User: The surface this nanobody covers is a patch of helices and adjoining loops on the molybdopterin synthase sulfur carrier subunit from Planctomycetota.

Target: MTFTVKLFAAMRDLAGSDTVEVELPDGTTVGDLRREIAKQIPLARTLLLRSNIAVNHEAAENEQPLQTADEVAVIPPVSGG

Starting binder: QVQLQESGGGLVQAGGSLRLSCAASGRTFNIVSVGWFRKAPGKEREFVAAIRLETGIIYYADSVKGRFAFSRDNAKNTVYLQMNSLKPEDTAVYYCVAVKYLGDDDDDDDFEDYWGQGTQVTVSS

In silico complex, binder last:
């Protein structure tokens, strides 16, 4: 499975792109996707820990399985400032 | 452990240039990424620029693209940030960061971040 993961705000800056391509085996989860992004952009690990992963426009838990047609985005936290 | 030493900060007039350096020492094997962040008073720490060492890909924050240039000297374990066309809004403490892979093939969370002490950049109007 290959996902074109949408990136916003600080995640977009850290990646240098509006998206990141993530290749994952069938049967993987949101948590696996988060870990793969962290491997591709290691400086983003701290921000990723504080970020939500949205699947089809809804926040998803790390245990949620991914499907090939899922739309995935990284939603960084809303800054209090 | 990795030790990072920043240098090259200072006071400069708007439109001027500075070159920051970050020298790494200690156990520097398996560093996978090196970058620069900055912290201004009253603002959150923000990303400036970084390199992914495996691919050589360099990334910049939108606010510095075209004005800042990241480079490296692998023989000296040193990275540089050339800052041109400086603006008062670039005033901040600039921190170097290195990410080290510490795990084996089975450990997904075996990265560690090492930060320098920071170097002050002040841009006067």
């Amino acid at each position: 499975m290959t996902f074109t993961v949408k990136l916003f705000a600080a995640m977009r800056d850290l990646a240098g792109s509006d998206t990141v391509e993530v290749e994952l085996p069938d049967g993987t989860t949101v948590g696996d996707l988060r870990r793969e992004i962290a491997k591709q952009i290691p400086l983003a690990r701290t921000l990723l820990l504080r970020s939500n992963i949205a699947v089809n426009h809804e926040a998803a838990e790390n245990e949620q399985p991914l499907q090939t047609a899922d739309e995935v985005a990284v939603i960084p936290p809303v800054s209090g400032g | 452990q990795v030790q990072l030493q920043e240098s090259g900060g200072g006071l400069v007039q708007a439109g001027g240039s500075l070159r920051l350096s970050c020298a790494a020492s200690g156990r520097t094997f398996n560093i996978v990424s090196v970058g620069w962040f900055r912290k201004a008073p009253g603002k959150e720490r923000e990303f400036v620029a970084a390199i992914r060492l495996e691919t050589g890909i360099i990334y910049y924050a939108d606010s510095v693209k075209g004005r800042f240039a990241f480079s490296r000297d692998n023989a000296k374990n040193t990275v540089y940030l050339q800052m041109n066309s400086l603006k008062p809004e670039d005033t901040a403490v600039y921190y170097c960061v290195a990410v080290k892979y510490l795990g084996d093939d089975d450990d997904d969370d075996d990265f560690e971040d090492y930060w320098g002490q920071g170097t002050q950049v002040t841009v006067s109007s």

How do they meet?

Advisor: Binder S33, F37, V97 and V99 gather around target L43. Binder F47 and Y59 cover target D13 through G16, R52 hydrogen-bonds to the target's Q40 backbone, F111 rests against target K39 and R45, and D113 forms a salt bridge with that arginine. Numbering is sequential along each chain, with no antibody scheme. All structures and binding effects here are computed, and none has been tested experimentally.

User: With the starting design as the reference, does R52F with D108R strengthen or weaken the complex?

Advisor: It weakens it greatly in the prediction, and no reliable pose emerges. Phenylalanine cannot supply the hydrogen bond from CDR2 to target Q40. Binder D108, in CDR3, has no steady contact to lose, but reversing its charge may also matter.

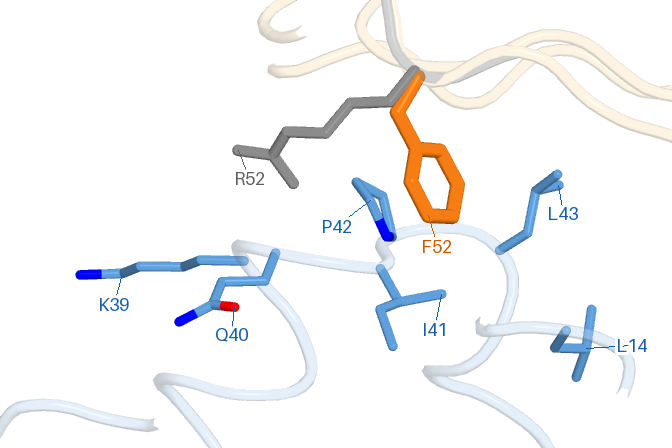
R52F laid onto the earlier pose, with the old side chain gray, the new one orange and target residues, including Q40 and P42, blue. Here and below, any dashes link polar atoms that lie close in one sampled model; the discussion ignores those that don't recur across predictions.

User: Do A50F and E112W push affinity up or down?

Advisor: Far down, the model predicts. Binder A50 only grazes target L43, and E112 has no regular partner. The variant has no dependable pose, so crowding by the larger rings is only an inference.

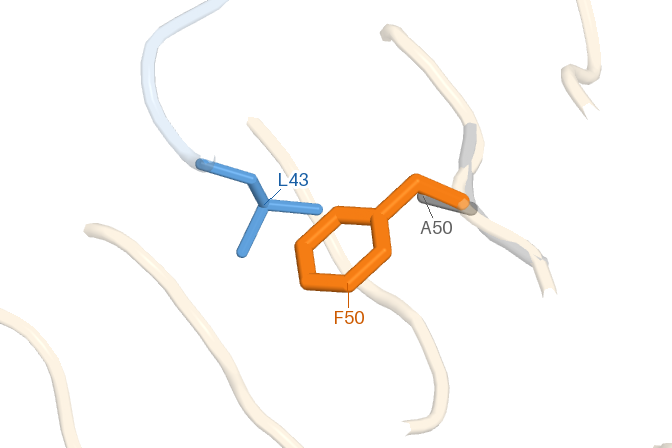
A50F overlaid on the earlier pose beside target L43.

User: Do V32I and V97I make a better or a worse binder?

Advisor: A worse one, by prediction. Binder V32 in CDR1 brushes target P42, while V97 in CDR3 sits against L43. Isoleucine adds just one carbon at each, which may mean a tight fit, though the new placement is uncertain.

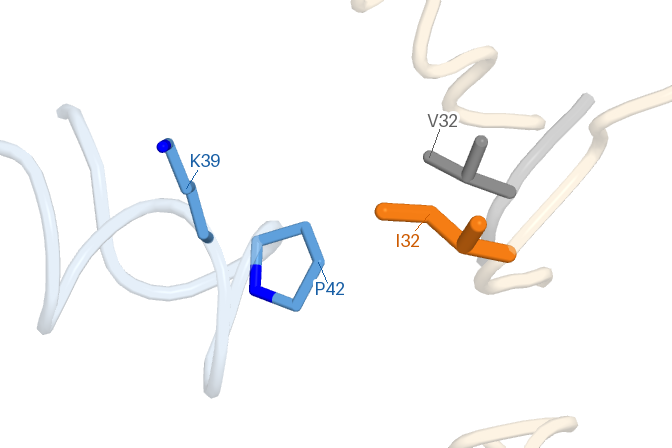
V32I with target K39 and P42.

User: Evaluate Y59R with D113R against the reference.

Advisor: It probably underperforms by a wide margin, with no settled pose. Arginine replaces both the ring on target A15 and G16 and the acid paired with target R45. The latter change could turn attraction into repulsion.

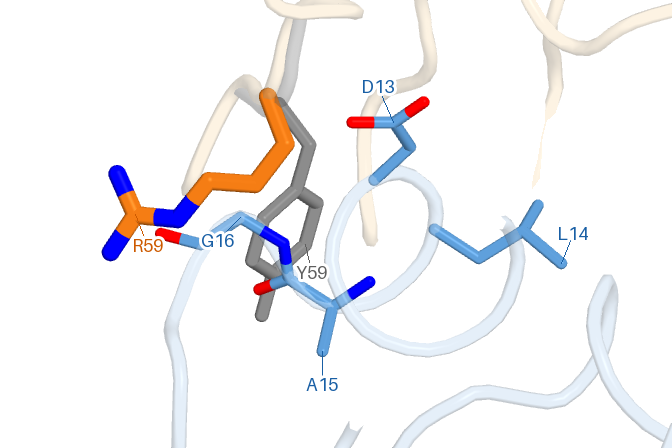
Y59R on the earlier pose, beside target D13 through G16.

User: Does R52N with E112D strengthen or weaken the complex?

Advisor: It is predicted to weaken it. Asparagine is shorter than arginine and might reach target Q40 less readily, while binder E112 has no lasting contact. Without a trustworthy pose, the cause stays open.

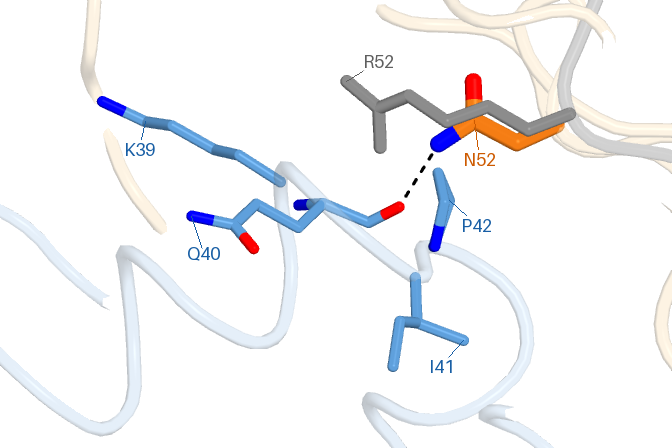
R52N with target K39 through P42.

User: Which way do Y59T and D109N move affinity?

Advisor: Up, in the model, and this becomes the reference. Binder T59 keeps the contact with target A15 and G16 and adds a hydrogen bond to the L14 backbone; its short, hydroxyl-bearing side chain seems suited to exposed main chain. In CDR3, N109 lies against target R35 and bonds to its backbone, where D109 has no steady partner. Binder F111 loses target K39. Either change could supply the gain.

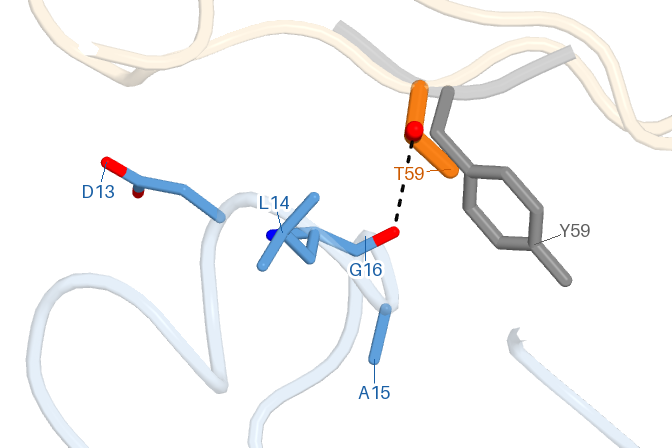
Y59T with target D13 through G16.

User: Is the binder better or worse with R52L and T59S?

Advisor: Much worse, as computed, with no clear pose. Leucine cannot make the hydrogen bond that binder R52 now gives the target's A15 backbone. Serine keeps the hydroxyl of T59 but drops a methyl group that may help it fit.

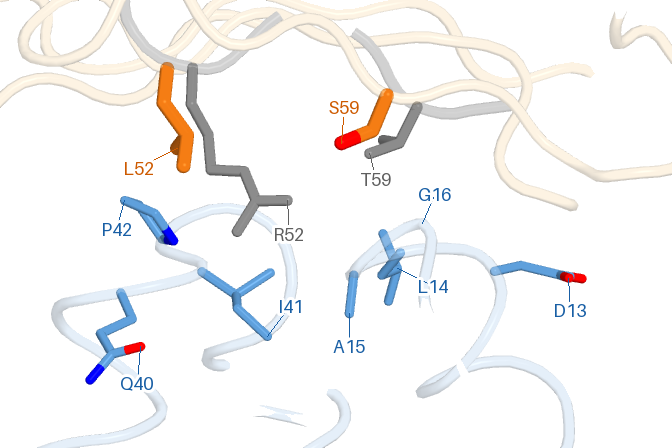
T59S and R52L with target D13 through G16 and Q40 through P42.

User: How do T55R and I57K compare with the reference?

Advisor: They probably outperform it, and both carry forward. Neither original CDR2 residue holds a steady contact. K57 now hydrogen-bonds to the target's A15 backbone, as a long side chain ending in an amine can, while R55 stays free. Binder D108 also meets target K39. The contacts point toward K57, but this step does not isolate it.

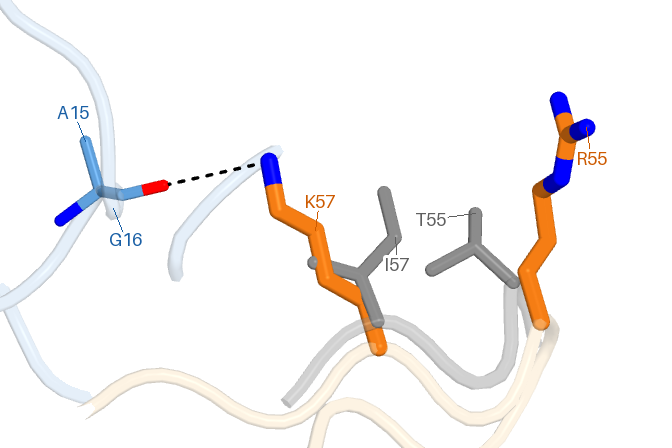
I57K and T55R with target A15 and G16.

User: Does R52N with F111M strengthen or weaken the complex?

Advisor: It weakens the modelled complex. Binder R52 bonds to the backbones of target A15 and Q40 and touches I41, whereas N52 keeps only the Q40 bond. The F111 ring spans target K39, P42 and R45, but methionine retains just R45. Binder S33 moves from target L43 to P42, and D108 loses its packing and salt bridge with K39. The thinner coverage plausibly explains the drop.

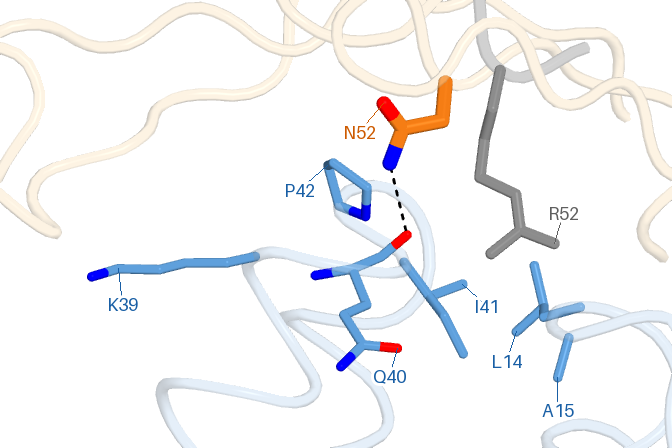
R52N with target A15, Q40 and I41.

User: Do T59Y and N109D send affinity up or down?

Advisor: Sharply down, by prediction, with no reliable pose. Restoring these starting residues removes the threonine bonded to target L14 and the asparagine against target R35. That supports the earlier pair without separating its members.

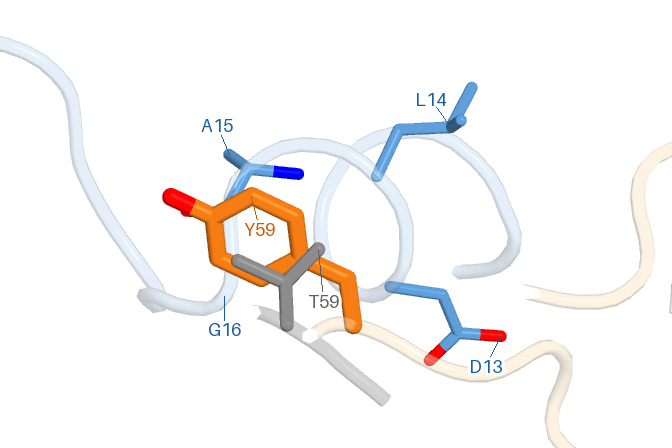
T59Y with target D13 through G16.

User: Do G35S and N109H give a better or a worse binder?

Advisor: A far worse one is expected. Binder G35 lightly touches target L43, where even serine might lack room, and histidine puts a ring in place of the amide against target R35. No convincing pose is available to test either idea.

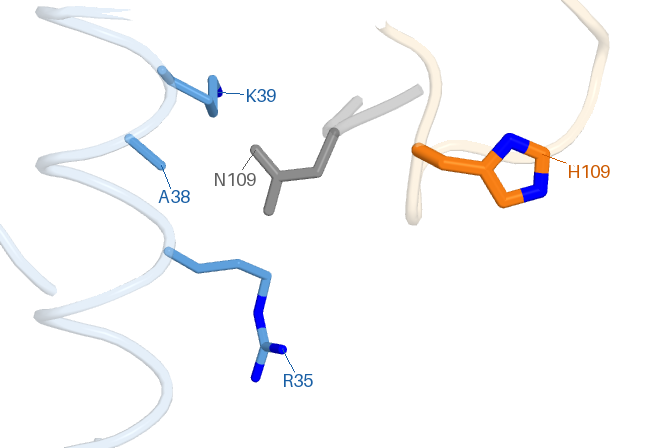
N109H laid onto the earlier pose near target R35, A38 and K39.

User: Evaluate V97F with D113L.

Advisor: It probably falls far below the reference, and its placement is unresolved. Phenylalanine may be too bulky where binder V97 meets target L43, and leucine cannot form the salt bridge to target R45.

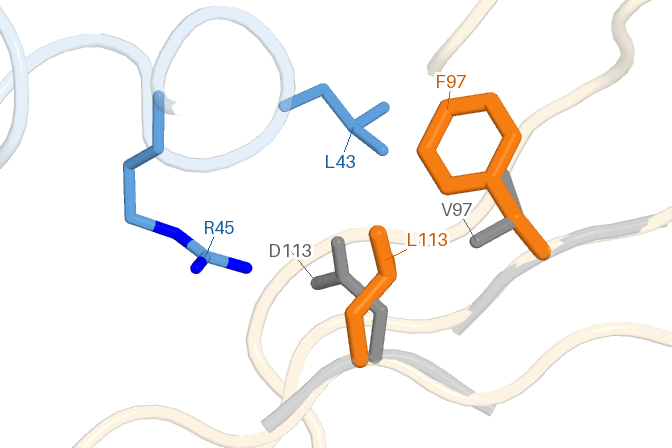
D113L and V97F on the earlier pose, with target L43 and R45.

User: Do S33W and F111Y strengthen or weaken the complex?

Advisor: They weaken it in the prediction, and the pose shifts. Binder S33 lies against target L43, whereas W33 meets P42 and bonds to the Q40 backbone. Y111 keeps target R45, adding a backbone hydrogen bond, but gives up K39 and P42. The binder's F37 and F47 make new contacts, yet V32 loses P42, F47 its packing on D13, and R52 its bond to A15. The new bonds apparently fail to repay the rearrangement.

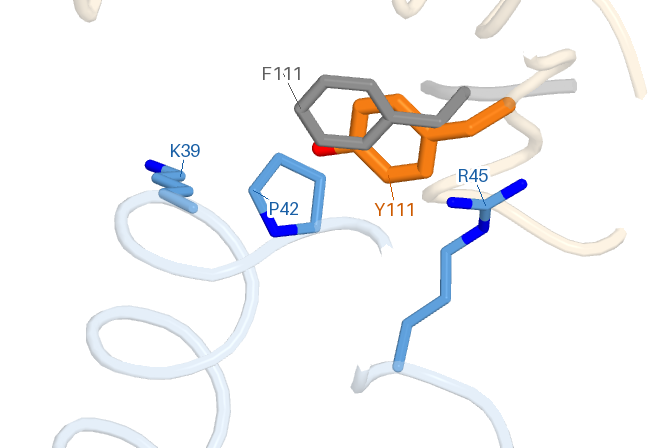
F111Y with target K39, P42 and R45.

User: Do R52N and E54I push affinity up or down?

Advisor: Up, as modelled, making this the reference. Binder N52 again keeps only the bond to the target's Q40 backbone, but I54 settles against target P42, where E54 has no steady contact. Binder R55 gains target Q40 and K57 bonds to the G16 backbone, while D108 stops packing against K39. Since R52N fares worse with other partners, a nonpolar side chain on the proline ring is the likelier source of the gain, though it is never tried alone.

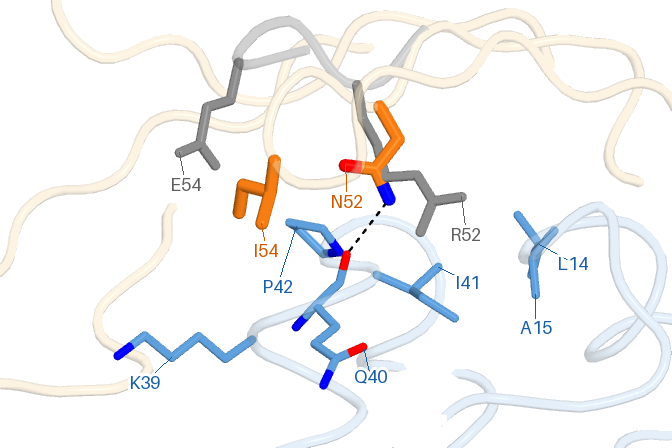
R52N and E54I with target A15, Q40 and P42.

User: Is the binder better or worse with V99Y and D113W?

Advisor: Far worse, the model suggests, and it docks differently. In the reference, V99 touches target P42 and L43, and D113 pairs with R45. Y99 instead meets target G31, R34 and N62, and W113 meets target G31, D32, N62 and E63. The large rings may not fit the original site.

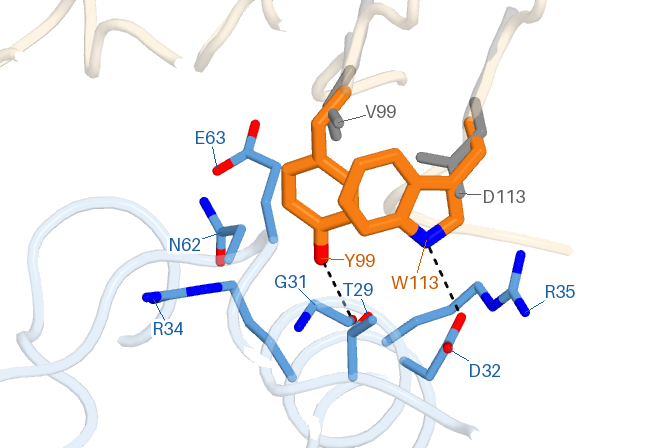
V99Y and D113W, with the old binder laid onto the new pose near target G31, D32, R34, N62 and E63.

User: Weigh T59R with D113K against the reference.

Advisor: It probably underperforms badly, with no dependable pose. Arginine may be too long for the place binder T59 occupies on target L14 and G16, and lysine would face target R45 with a like charge.

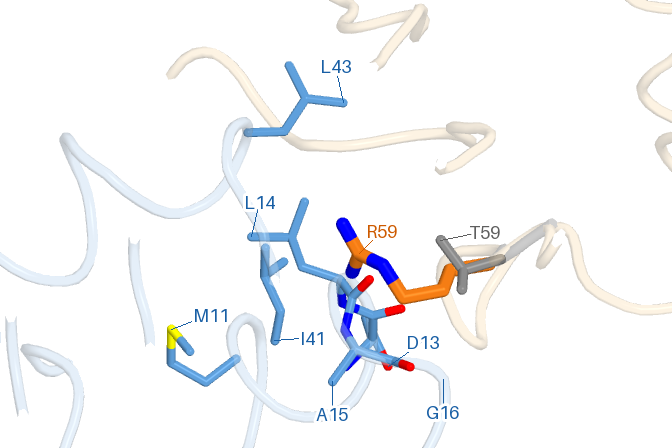
T59R overlaid on the earlier pose near target D13 through G16.

User: Does T59K with D108G strengthen or weaken the complex?

Advisor: It is expected to weaken it severely. Lysine removes the hydroxyl suited to the target's L14 backbone. Binder D108 has no steady contact here, though glycine could loosen CDR3. The pose is too uncertain to tell these effects apart.

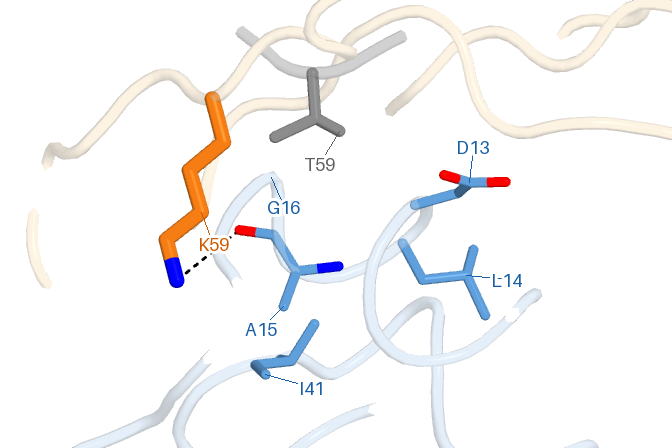
T59K with target D13 through G16 and I41.

User: On the present reference, do T59Y and N109D move affinity up or down?

Advisor: Far down again in the prediction, with no settled pose. Binder N109 now only skims target K39, while T59 still bonds to the L14 backbone. That hints that the threonine is the larger loss, although the added negative charge could contribute.

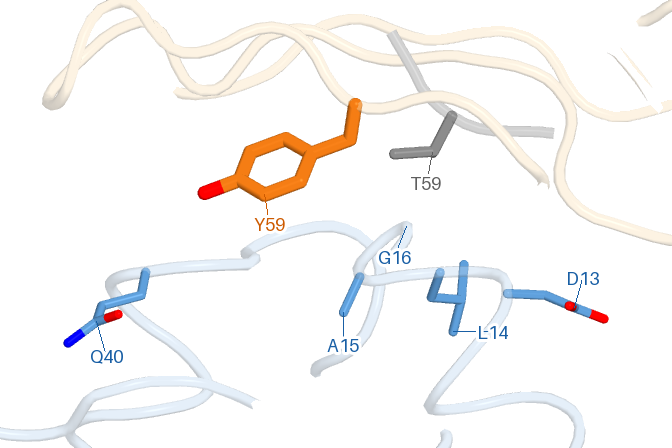
T59Y with target D13 through G16 and Q40.

User: Do V99L and D113P make a better or a worse binder?

Advisor: A much worse one, as computed, in a different pose. L99 only brushes target L14, L43 and L47, in place of valine's packing on P42 and L43. P113 lies on target A10, D13 and L14, and the R45 salt bridge is gone. Proline may also reshape CDR3.

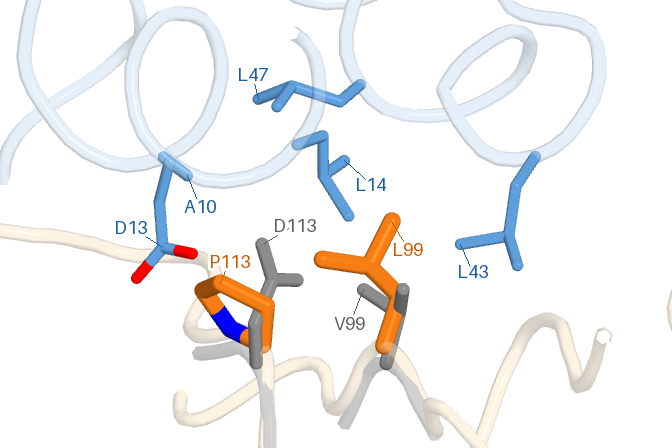
V99L and D113P, with the old binder laid onto the new pose near target A10, D13, L14, L43 and L47.

User: Which design comes out best overall?

Advisor: The one carrying R52N, E54I, T55R, I57K, Y59T and D109N. It is predicted to bind far better than the start, with moderate confidence in its interface.

Final binder: QVQLQESGGGLVQAGGSLRLSCAASGRTFNIVSVGWFRKAPGKEREFVAAINLIRGKITYADSVKGRFAFSRDNAKNTVYLQMNSLKPEDTAVYYCVAVKYLGDDDDDNDFEDYWGQGTQVTVSS

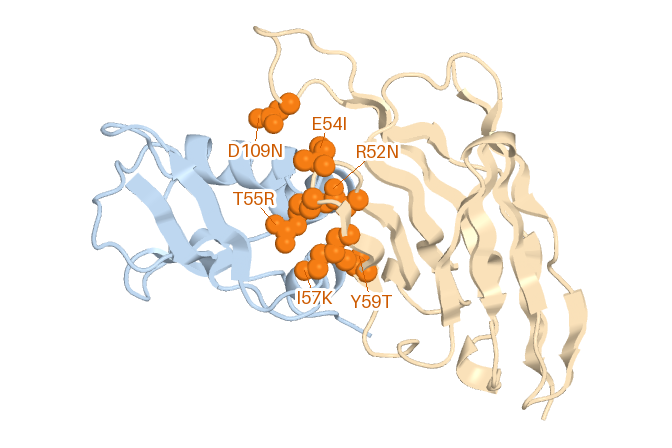
The whole final complex, with the target pale blue, the binder pale orange and side chains that differ from the start as orange spheres.

User: What does this target want from a binder?

Advisor: The predictions favor compact side chains around target P42 and L43, supplied by binder V32, S33, I54, V97 and V99. Beside them, the F111 ring covers target K39, P42 and R45, and the acid D113 pairs with R45. From the framework, F47 covers target D13 and L14, and E44 forms a salt bridge with target R50.

They also favor hydrogen-bond donors along CDR2: N52 and R55 at target Q40, K57 at the G16 backbone, and the small, branched T59 at the L14 backbone. Binder N109 arrives with T59, but its own role is unclear.

They disfavor added bulk around target L43, replacing T59 once it is present, and removing the acid at binder position 113. Every step pairs two changes, so these preferences for single positions remain inferences.